Binding an exposed β-sheet surface is a double chemical problem: backbone groups along strand edges need hydrogen-bond partners, while nonpolar side chains need covering without burying nearby charges unpaired. The target here was a fibulin C-terminal Ig-like domain-containing protein from a bony vertebrate, possibly a single domain of it, and the binder was a 79-residue miniprotein. All structures and binding changes were computed predictions, not observations.

Target sequence: MQSWKTWKYASRARVERSDTVRCVKSCQPNDISCVLDPVHSISHTFISMPTFREFTRPEEIVFLRTMSPAHSSPHISSDIVFDILEGNVQNSFDILKRQEHGVIVGVVRQVKPLIGPLNMVLKLAMNYVTSGVVSHRNIVSVHIFVSEFWF

Starting binder: MLIQTHSRLKKLLGEGAIVALHLNEDEDGNSWYFLETAKGKIYRITEKQFEKLKDWFYENGFFPPIEYVDEDELEEVEQ

Predicted complex (target, then binder):
Amino acid sequence: MQSWKTWKYASRARVERSDTVRCVKSCQPNDISCVLDPVHSISHTFISMPTFREFTRPEEIVFLRTMSPAHSSPHISSDIVFDILEGNVQNSFDILKRQEHGVIVGVVRQVKPLIGPLNMVLKLAMNYVTSGVVSHRNIVSVHIFVSEFWF
Amino acid sequence: MLIQTHSRLKKLLGEGAIVALHLNEDEDGNSWYFLETAKGKIYRITEKQFEKLKDWFYENGFFPPIEYVDEDELEEVEQ
């Protein structure tokens, strides 16, 4: 159970087994992927950004952090795999994995110029890996407004 | 999980600027609403405040000053 001092993730278990009382009958008996679907949480973030007048290098726009250092354990060596699932119009964004002070951070970067006004939704996944298995997935929707005004 | 905007953008917006809104759904289906400031502070806000800020965001393409939100209704979240 996680502490109150950090953002809590919300998760609904969608792993369903056909032979248990807890299973919803939507999983077929042989549907291994349905049964093994990881528990995940859902987050939405809303940000604005300018049209950059001169775009000469990638711009780091959003940092995805796992947990605060206050909740890290000496055994928190699990990996996090970052994916962009949907909404990466013209491949304008990527994610780098970076380790900062013992915490794995996903750095969402703008890698191509974007000209506002523009609304987009970038759907991301943070896949928490323990012992080679995805144990949890954060699905993050980043709602981005690119302003027609530039810096 | 903590989502933070890039520091370069935070510098350009000034200390009191709202730089992000966050919505998290917990495992029981409850929704939790937050705003984030350029100073890096995160405040819990009500659903009504969140929707008002989100409407402002879509109408204007940026967020209003934090003074737009009633100070008495802000609950700072420790990071």
């Amino acid at each position: 159970m996680q502490s109150w001092k950090t953002w809590k993730y919300a998760s609904r278990a969608r792993v369903e087994r056909s032979d248990t009382v807890r299973c919803v009958k939507s999983c077929q008996p042989n549907d291994i992927s349905c049964v093994l679907d990881p528990v995940h949480s859902i987050s939405h973030t809303f940000i604005s950004m300018p049209t950059f007048r001169e775009f000469t290098r990638p711009e780091e726009i959003v940092f995805l952090r796992t947990m605060s250092p206050a909740h890290s354990s000496p055994h928190i060596s699990s990996d996090i795999v970052f994916d962009i699932l949907e909404g990466n119009v013209q491949n304008s964004f990527d994610i780098l994995k970076r380790q900062e002070h013992g915490v794995i951070v996903g750095v969402v970067r703008q890698v191509k110029p974007l000209i506002g006004p523009l609304n987009m939704v970038l759907k991301l996944a943070m896949n928490y890996v323990t012992s080679g298995v995805v144990s949890h997935r954060n699905i993050v929707s980043v709602h981005i407004f690119v302003s027609e005004f530039w810096f | 999980m903590l989502i933070q905007t890039h520091s370069r953008l935070k510098k350009l917006l000034g200390e009191g600027a709202i730089v992000a809104l966050h919505l998290n759904e917990d495992e029981d289906g409850n929704s939790w609403y937050f705003l984030e400031t350029a100073k890096g502070k995160i405040y819990r806000i009500t659903e009504k405040q969140f929707e008002k800020l989100k409407d402002w965001f879509y109408e204007n393409g940026f967020f209003p000053p934090i003074e737009y939100v009633d100070e008495d209704e802000l609950e700072e979240v420790e990071q």

## Design 1

Per the model, mutating binder leucine 2 to isoleucine and histidine 6 to phenylalanine probably lowered affinity sharply. Leu2, in the first strand, had made a backbone hydrogen bond with target Arg65. In the following loop, the His6 side chain had bonded to the backbone of target Glu60, which phenylalanine cannot do. No reliable pose emerged, so the cause remained uncertain.

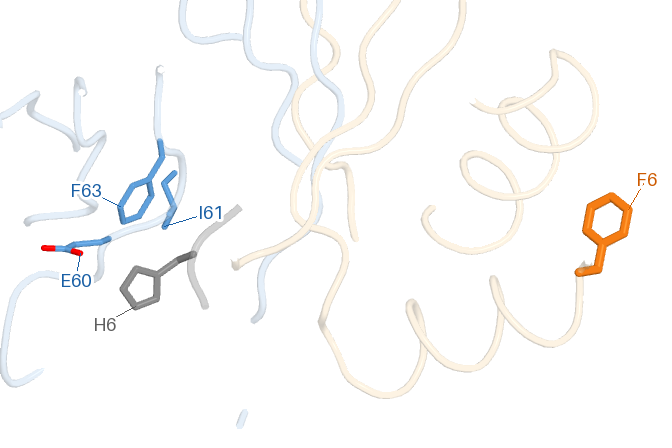
Histidine 6 to phenylalanine, overlaid on the earlier pose near target Glu60, Ile61 and Phe63, with the old side chain gray, the new one orange and target residues blue. Only one of the repeated predictions is pictured each time, with dashes for its possible hydrogen bonds; the discussion ignores those that don't recur across predictions.

## Design 2

With histidine 6 changed to methionine and phenylalanine 63 to isoleucine, the binder was predicted to fall far below the running best, still the starting design. Methionine also lacks histidine's hydrogen-bonding ring, and isoleucine removed a loop aromatic that had rested on target Phe46. The model could not place this binder confidently, and either loss might have mattered.

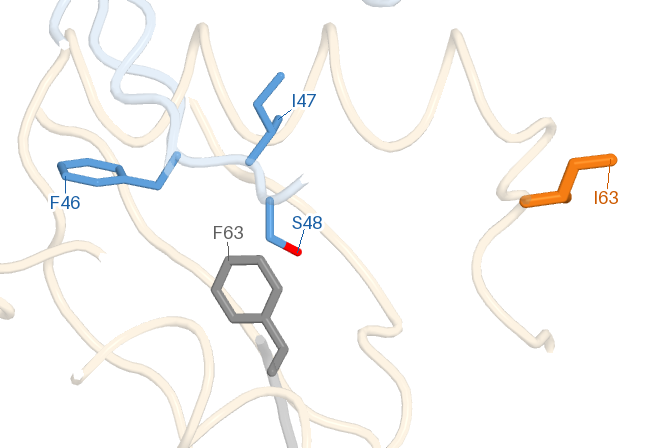
Phenylalanine 63 to isoleucine, overlaid on the earlier pose near target Phe46, Ile47 and Ser48.

## Design 3

Leucine 12 to arginine in the first helix and tyrosine 58 to leucine in the second together strengthened predicted binding. Arg12 kept the leucine's contact with target Phe151, plausibly because arginine can lay its long chain against an aromatic ring. Leu58 gave up the tyrosine's contact with target Phe46, and the pose shifted. The contacts did not explain the gain, but both mutations were carried into the new running best.

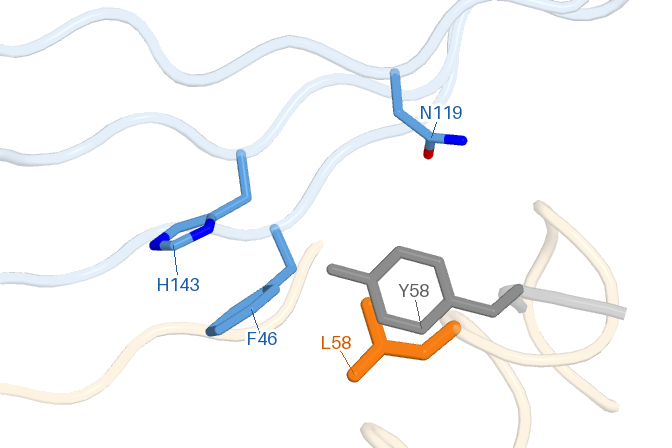
Tyrosine 58 to leucine, with target Phe46, Asn119 and His143.

## Design 4

Changing aspartate 28 to asparagine and phenylalanine 50 to tyrosine may have made the binder much less potent, according to the model. Loop residue 28 only grazed target Arg22 before and after, but lost its complementary charge. In the second helix, Phe50 had packed against target Phe46, whereas Tyr50 merely brushed it in a shifted pose. The added hydroxyl may have suited this nonpolar contact poorly.

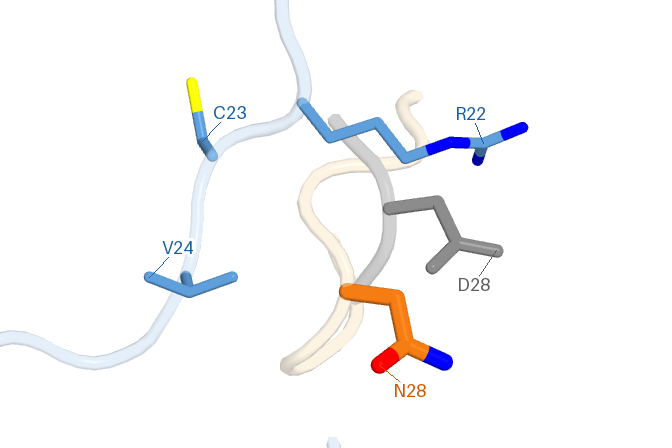
Aspartate 28 to asparagine, with target Arg22, Cys23 and Val24.

## Design 5

In the model, methionine 1 to aspartate, glutamine 4 to methionine and phenylalanine 57 to tryptophan probably reduced affinity. The charged Asp1 lost methionine's packing on target Met67, and position 4 stayed marginal. In the second helix, Trp57 held target Phe46 and Ile47 but lost Ser48 and Phe145. Binder Leu21 and Phe63 also slid off target Phe46, the latter toward Met49 and Pro50, suggesting a disturbed hydrophobic cluster.

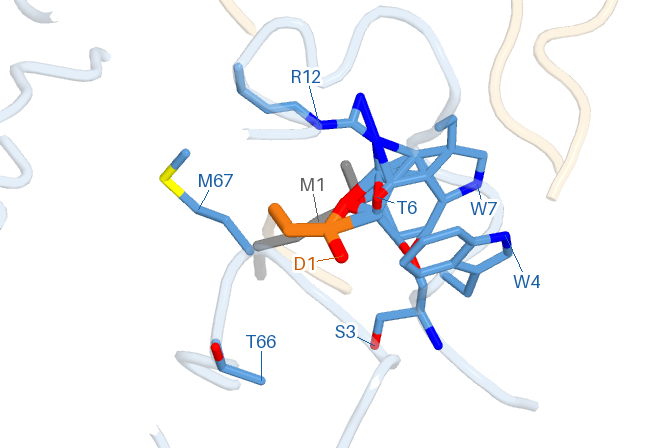
Methionine 1 to aspartate, with target residues including Trp4, Trp7, Thr66 and Met67.

## Design 6

With arginine 8, glycine 29 and glutamine 79 all mutated to leucine, the binder was expected to track the running best closely. In the first helix, Leu8 still packed on target Phe52 and Glu59. It lost arginine's salt bridge to target Glu59 but also its repulsion from target Arg57, and these effects may have cancelled. The other leucines made little or no contact. None of the mutations was kept.

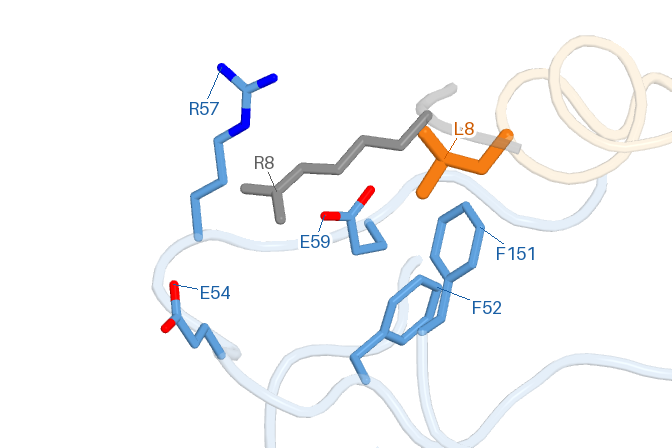
Arginine 8 to leucine, with target residues including Phe52, Arg57 and Glu59.

## Design 7

Arginine 8 to asparagine, arginine 12 to valine and lysine 54 to tryptophan, all in the binder's helices, greatly weakened predicted binding. The original long side chains had reached target Phe52, Phe151 and Phe46, respectively. Asparagine and valine may have been too short, or tryptophan too bulky, but no dependable pose was available to tell.

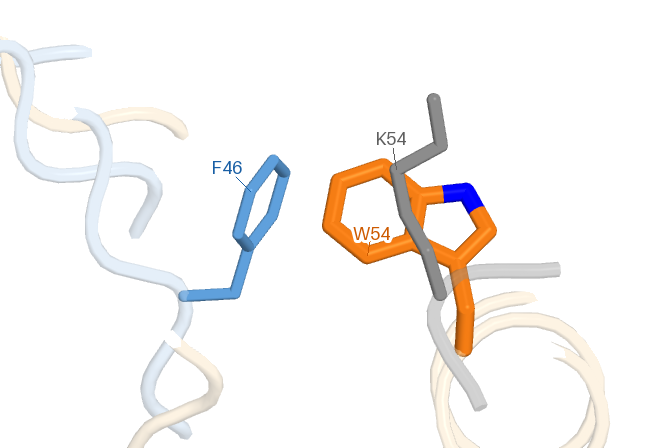
Lysine 54 to tryptophan, overlaid on the earlier pose near target Phe46.

## Design 8

Arginine 12 to methionine, valine 19 to serine and leucine 21 to tyrosine may have left the binder far less potent in the model, which found no convincing pose. In the second strand, Val19 had been peripheral, but Leu21 had both paired with the backbone of target Phe46 and packed on that residue. Tyrosine might have crowded this spot, though the other mutations could have contributed.

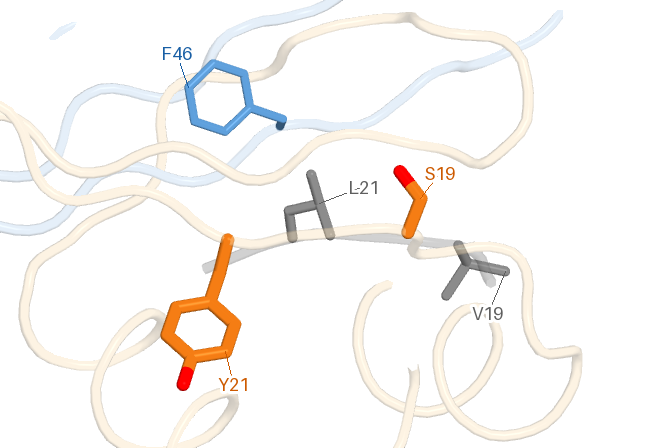
Leucine 21 to tyrosine and valine 19 to serine, overlaid on the earlier pose near target Phe46.

## Design 9

By the model's estimate, leucine 2 to phenylalanine, glutamate 25 to lysine and glycine 61 to threonine probably lowered affinity substantially. Phe2 regained a backbone bond with target Arg65, and Thr61, in a loop, reached target Ser147 and Phe149. However, Lys25 lost glutamate's backbone pairing and packing with target Ile42, and binder Phe63 left target Phe46. These losses apparently outweighed the new contacts.

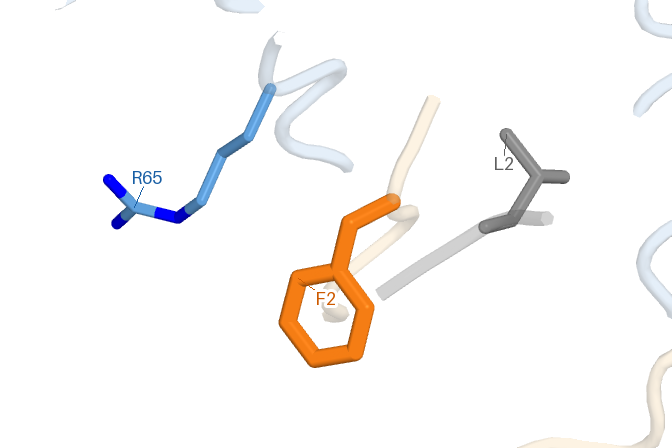
Leucine 2 to phenylalanine near target Arg65, with the old binder overlaid on the new pose.

## Design 10

Carrying arginine 8 to glutamate and histidine 22 to phenylalanine, the binder was predicted to underperform the running best badly. Its pose was unresolved. Glu8 would have replaced the salt bridge to target Glu59 with a like charge, and Phe22, in the second strand, could not have kept histidine's hydrogen bond to target Thr45.

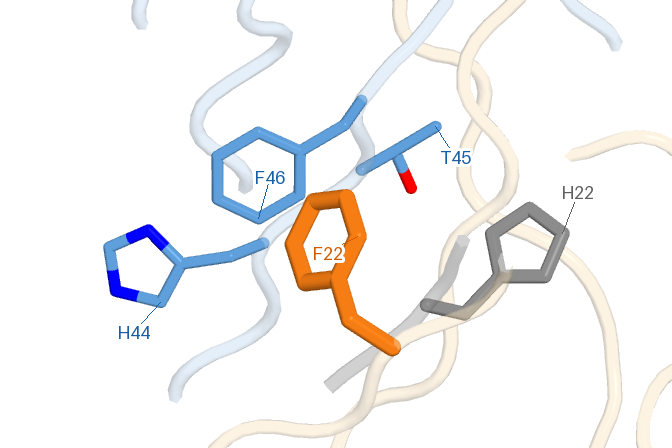
Histidine 22 to phenylalanine, overlaid on the earlier pose near target His44, Thr45 and Phe46.

## Design 11

Alanine 20 to valine in the second strand and phenylalanine 57 to leucine in the second helix weakened computed binding. Val20 gained packing on target Ile47, but Leu57 retained only target Phe145, losing Phe46, Ile47 and Ser48. The shifted pose added some packing elsewhere but broke the bond from binder Asn24 to target Ser43. Leucine seemed to cover this patch less well than phenylalanine.

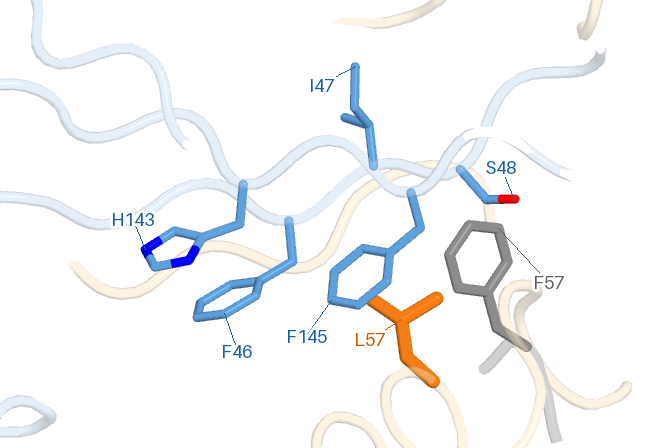
Phenylalanine 57 to leucine, with target residues including Phe46, Ile47, Ser48 and Phe145.

## Design 12

Mutating arginine 12 to valine, alanine 20 to tyrosine and phenylalanine 63 to tryptophan may have cost the binder much of its predicted potency. Ala20 had lightly touched target Phe46 and Ile47, and Phe63 had packed on the former, so larger rings might not have fitted. Valine also shortened the reach toward target Phe151. Without a trustworthy pose, these explanations stayed tentative.

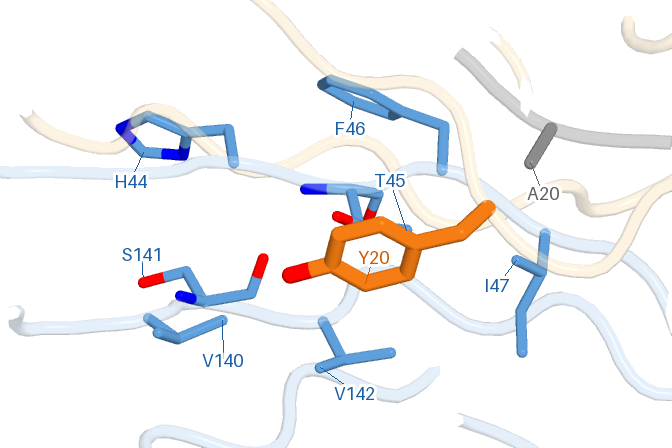
Alanine 20 to tyrosine, overlaid on the earlier pose near target residues including Thr45, Phe46 and Ile47.

## Design 13

Per the model, serine 7 to methionine, alanine 20 to isoleucine and leucine 21 to glycine probably caused a steep drop in affinity, and no clear pose was found. Ser7, in the first helix, and Ala20 had scarcely met the target. Glycine removed the side chain that had covered target Phe46 and, being a poor strand former, may have loosened the backbone pairing.

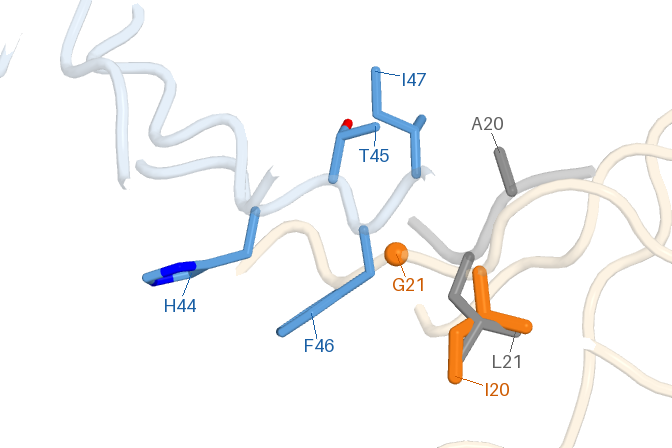
Leucine 21 to glycine and alanine 20 to isoleucine, overlaid on the earlier pose near target His44 through Ile47.

## Design 14

With glutamine 4 changed to lysine, lysine 10 to arginine and leucine 13 to tyrosine, the binder was predicted to outbind the running best by a wide margin. In the first strand, Lys4 turned a glancing contact into backbone pairing and packing with target Phe63. Loop residue Leu13 had made no steady contact, whereas Tyr13 bonded to the backbone of target Ser48 and packed on Phe151, a dual role suited to a ring bearing a hydroxyl. Position 10 remained unengaged, while binder Arg12 gained target Phe52 as the pose shifted. No mutation could be credited alone, and all three entered the new running best.

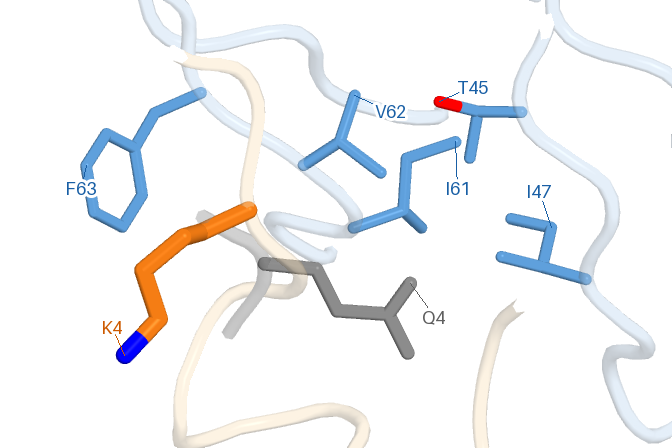
Glutamine 4 to lysine, with target residues including Ile61, Val62 and Phe63.

## Design 15

Glutamate 27 to aspartate, lysine 54 to arginine and phenylalanine 63 to tyrosine, each chemically conservative, severely weakened predicted binding. The shorter Asp27 lost a loop hydrogen bond to target His40. Arg54 stayed on target Phe46, but Tyr63 left it for Phe149 and Phe151. The first strand also slipped: binder Leu2 left target Arg65 and replaced Lys4 in pairing with target Phe63.

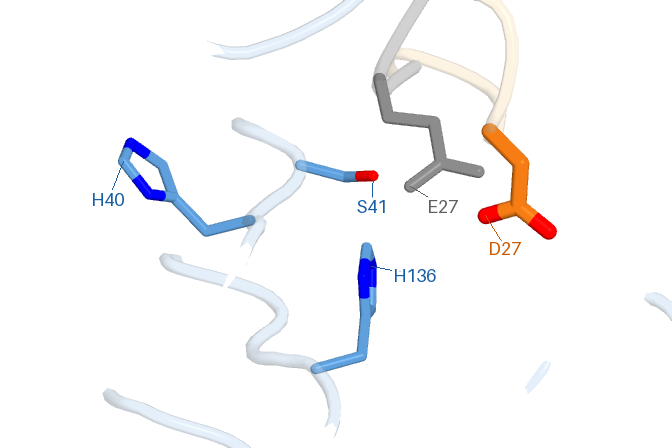
Glutamate 27 to aspartate, with target His40, Ser41 and His136.

## Design 16

Leucine 21 to tyrosine, histidine 22 to tryptophan and phenylalanine 57 to methionine may have rendered the binder far less potent, as modelled. The original residues had gripped target Thr45, Phe46, Ile47 and Phe145. Larger rings in the strand and a missing ring in the helix could have spoiled that fit, though the pose was too uncertain to say.

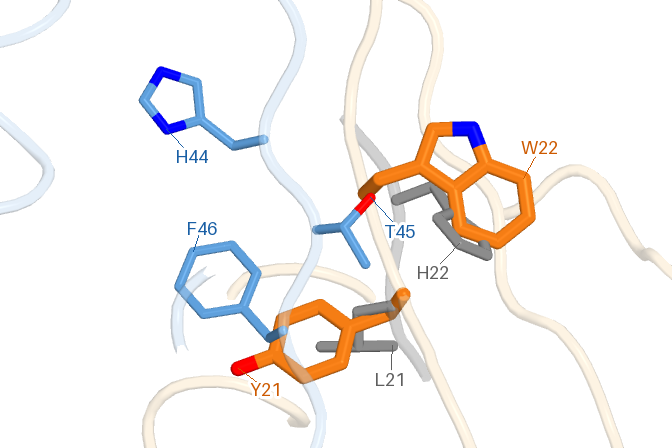
Histidine 22 to tryptophan and leucine 21 to tyrosine, overlaid on the earlier pose near target His44, Thr45 and Phe46.

## What the predictions favored

Design 14 was the overall best, with a confidently modelled interface and far stronger predicted binding than the start. It carried Lys4, Arg10, Arg12, Tyr13 and Leu58.

Final binder: MLIKTHSRLRKRYGEGAIVALHLNEDEDGNSWYFLETAKGKIYRITEKQFEKLKDWFLENGFFPPIEYVDEDELEEVEQ

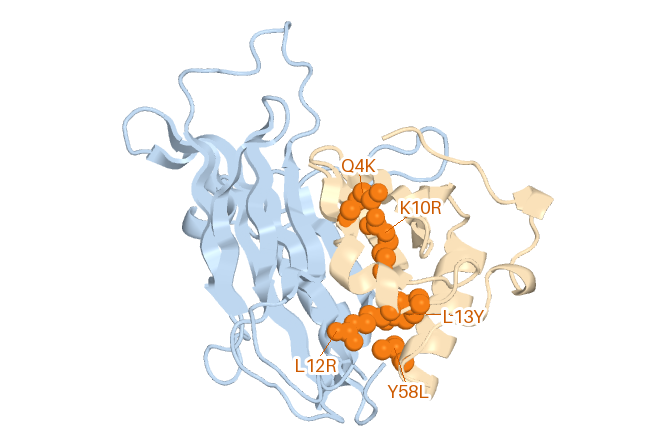
The final complex, with the target pale blue, the binder pale orange and side chains that differ from the start as orange spheres.

The predictions favored pairing with two target strands: binder Leu2, Lys4 and His6 along target Arg65, Phe63 and Ile61, and binder Leu21, Leu23 and Glu25 along target Phe46, His44 and Ile42. Target Phe46 was best covered by binder Leu21, the long chain of Lys54 and phenylalanines at 50, 57 and 63. Binder Arg12 and Tyr13 supplied a long chain and a hydrogen-bonding ring for target Phe151. Polar binder residues completed the fit, with His22, Asn24, Glu27 and Asp28 meeting target Thr45, Ser43, His40 and Arg22, respectively. Binder position 8 accepted arginine or leucine.

Because mutations always came in groups, the cautions were inferences. The predictions argued against replacing binder His6 or His22 with hydrophobic residues, shortening or reversing its acidic side chains at 25 and 27, and above all resizing or hydroxylating its leucine and phenylalanines around target Phe46.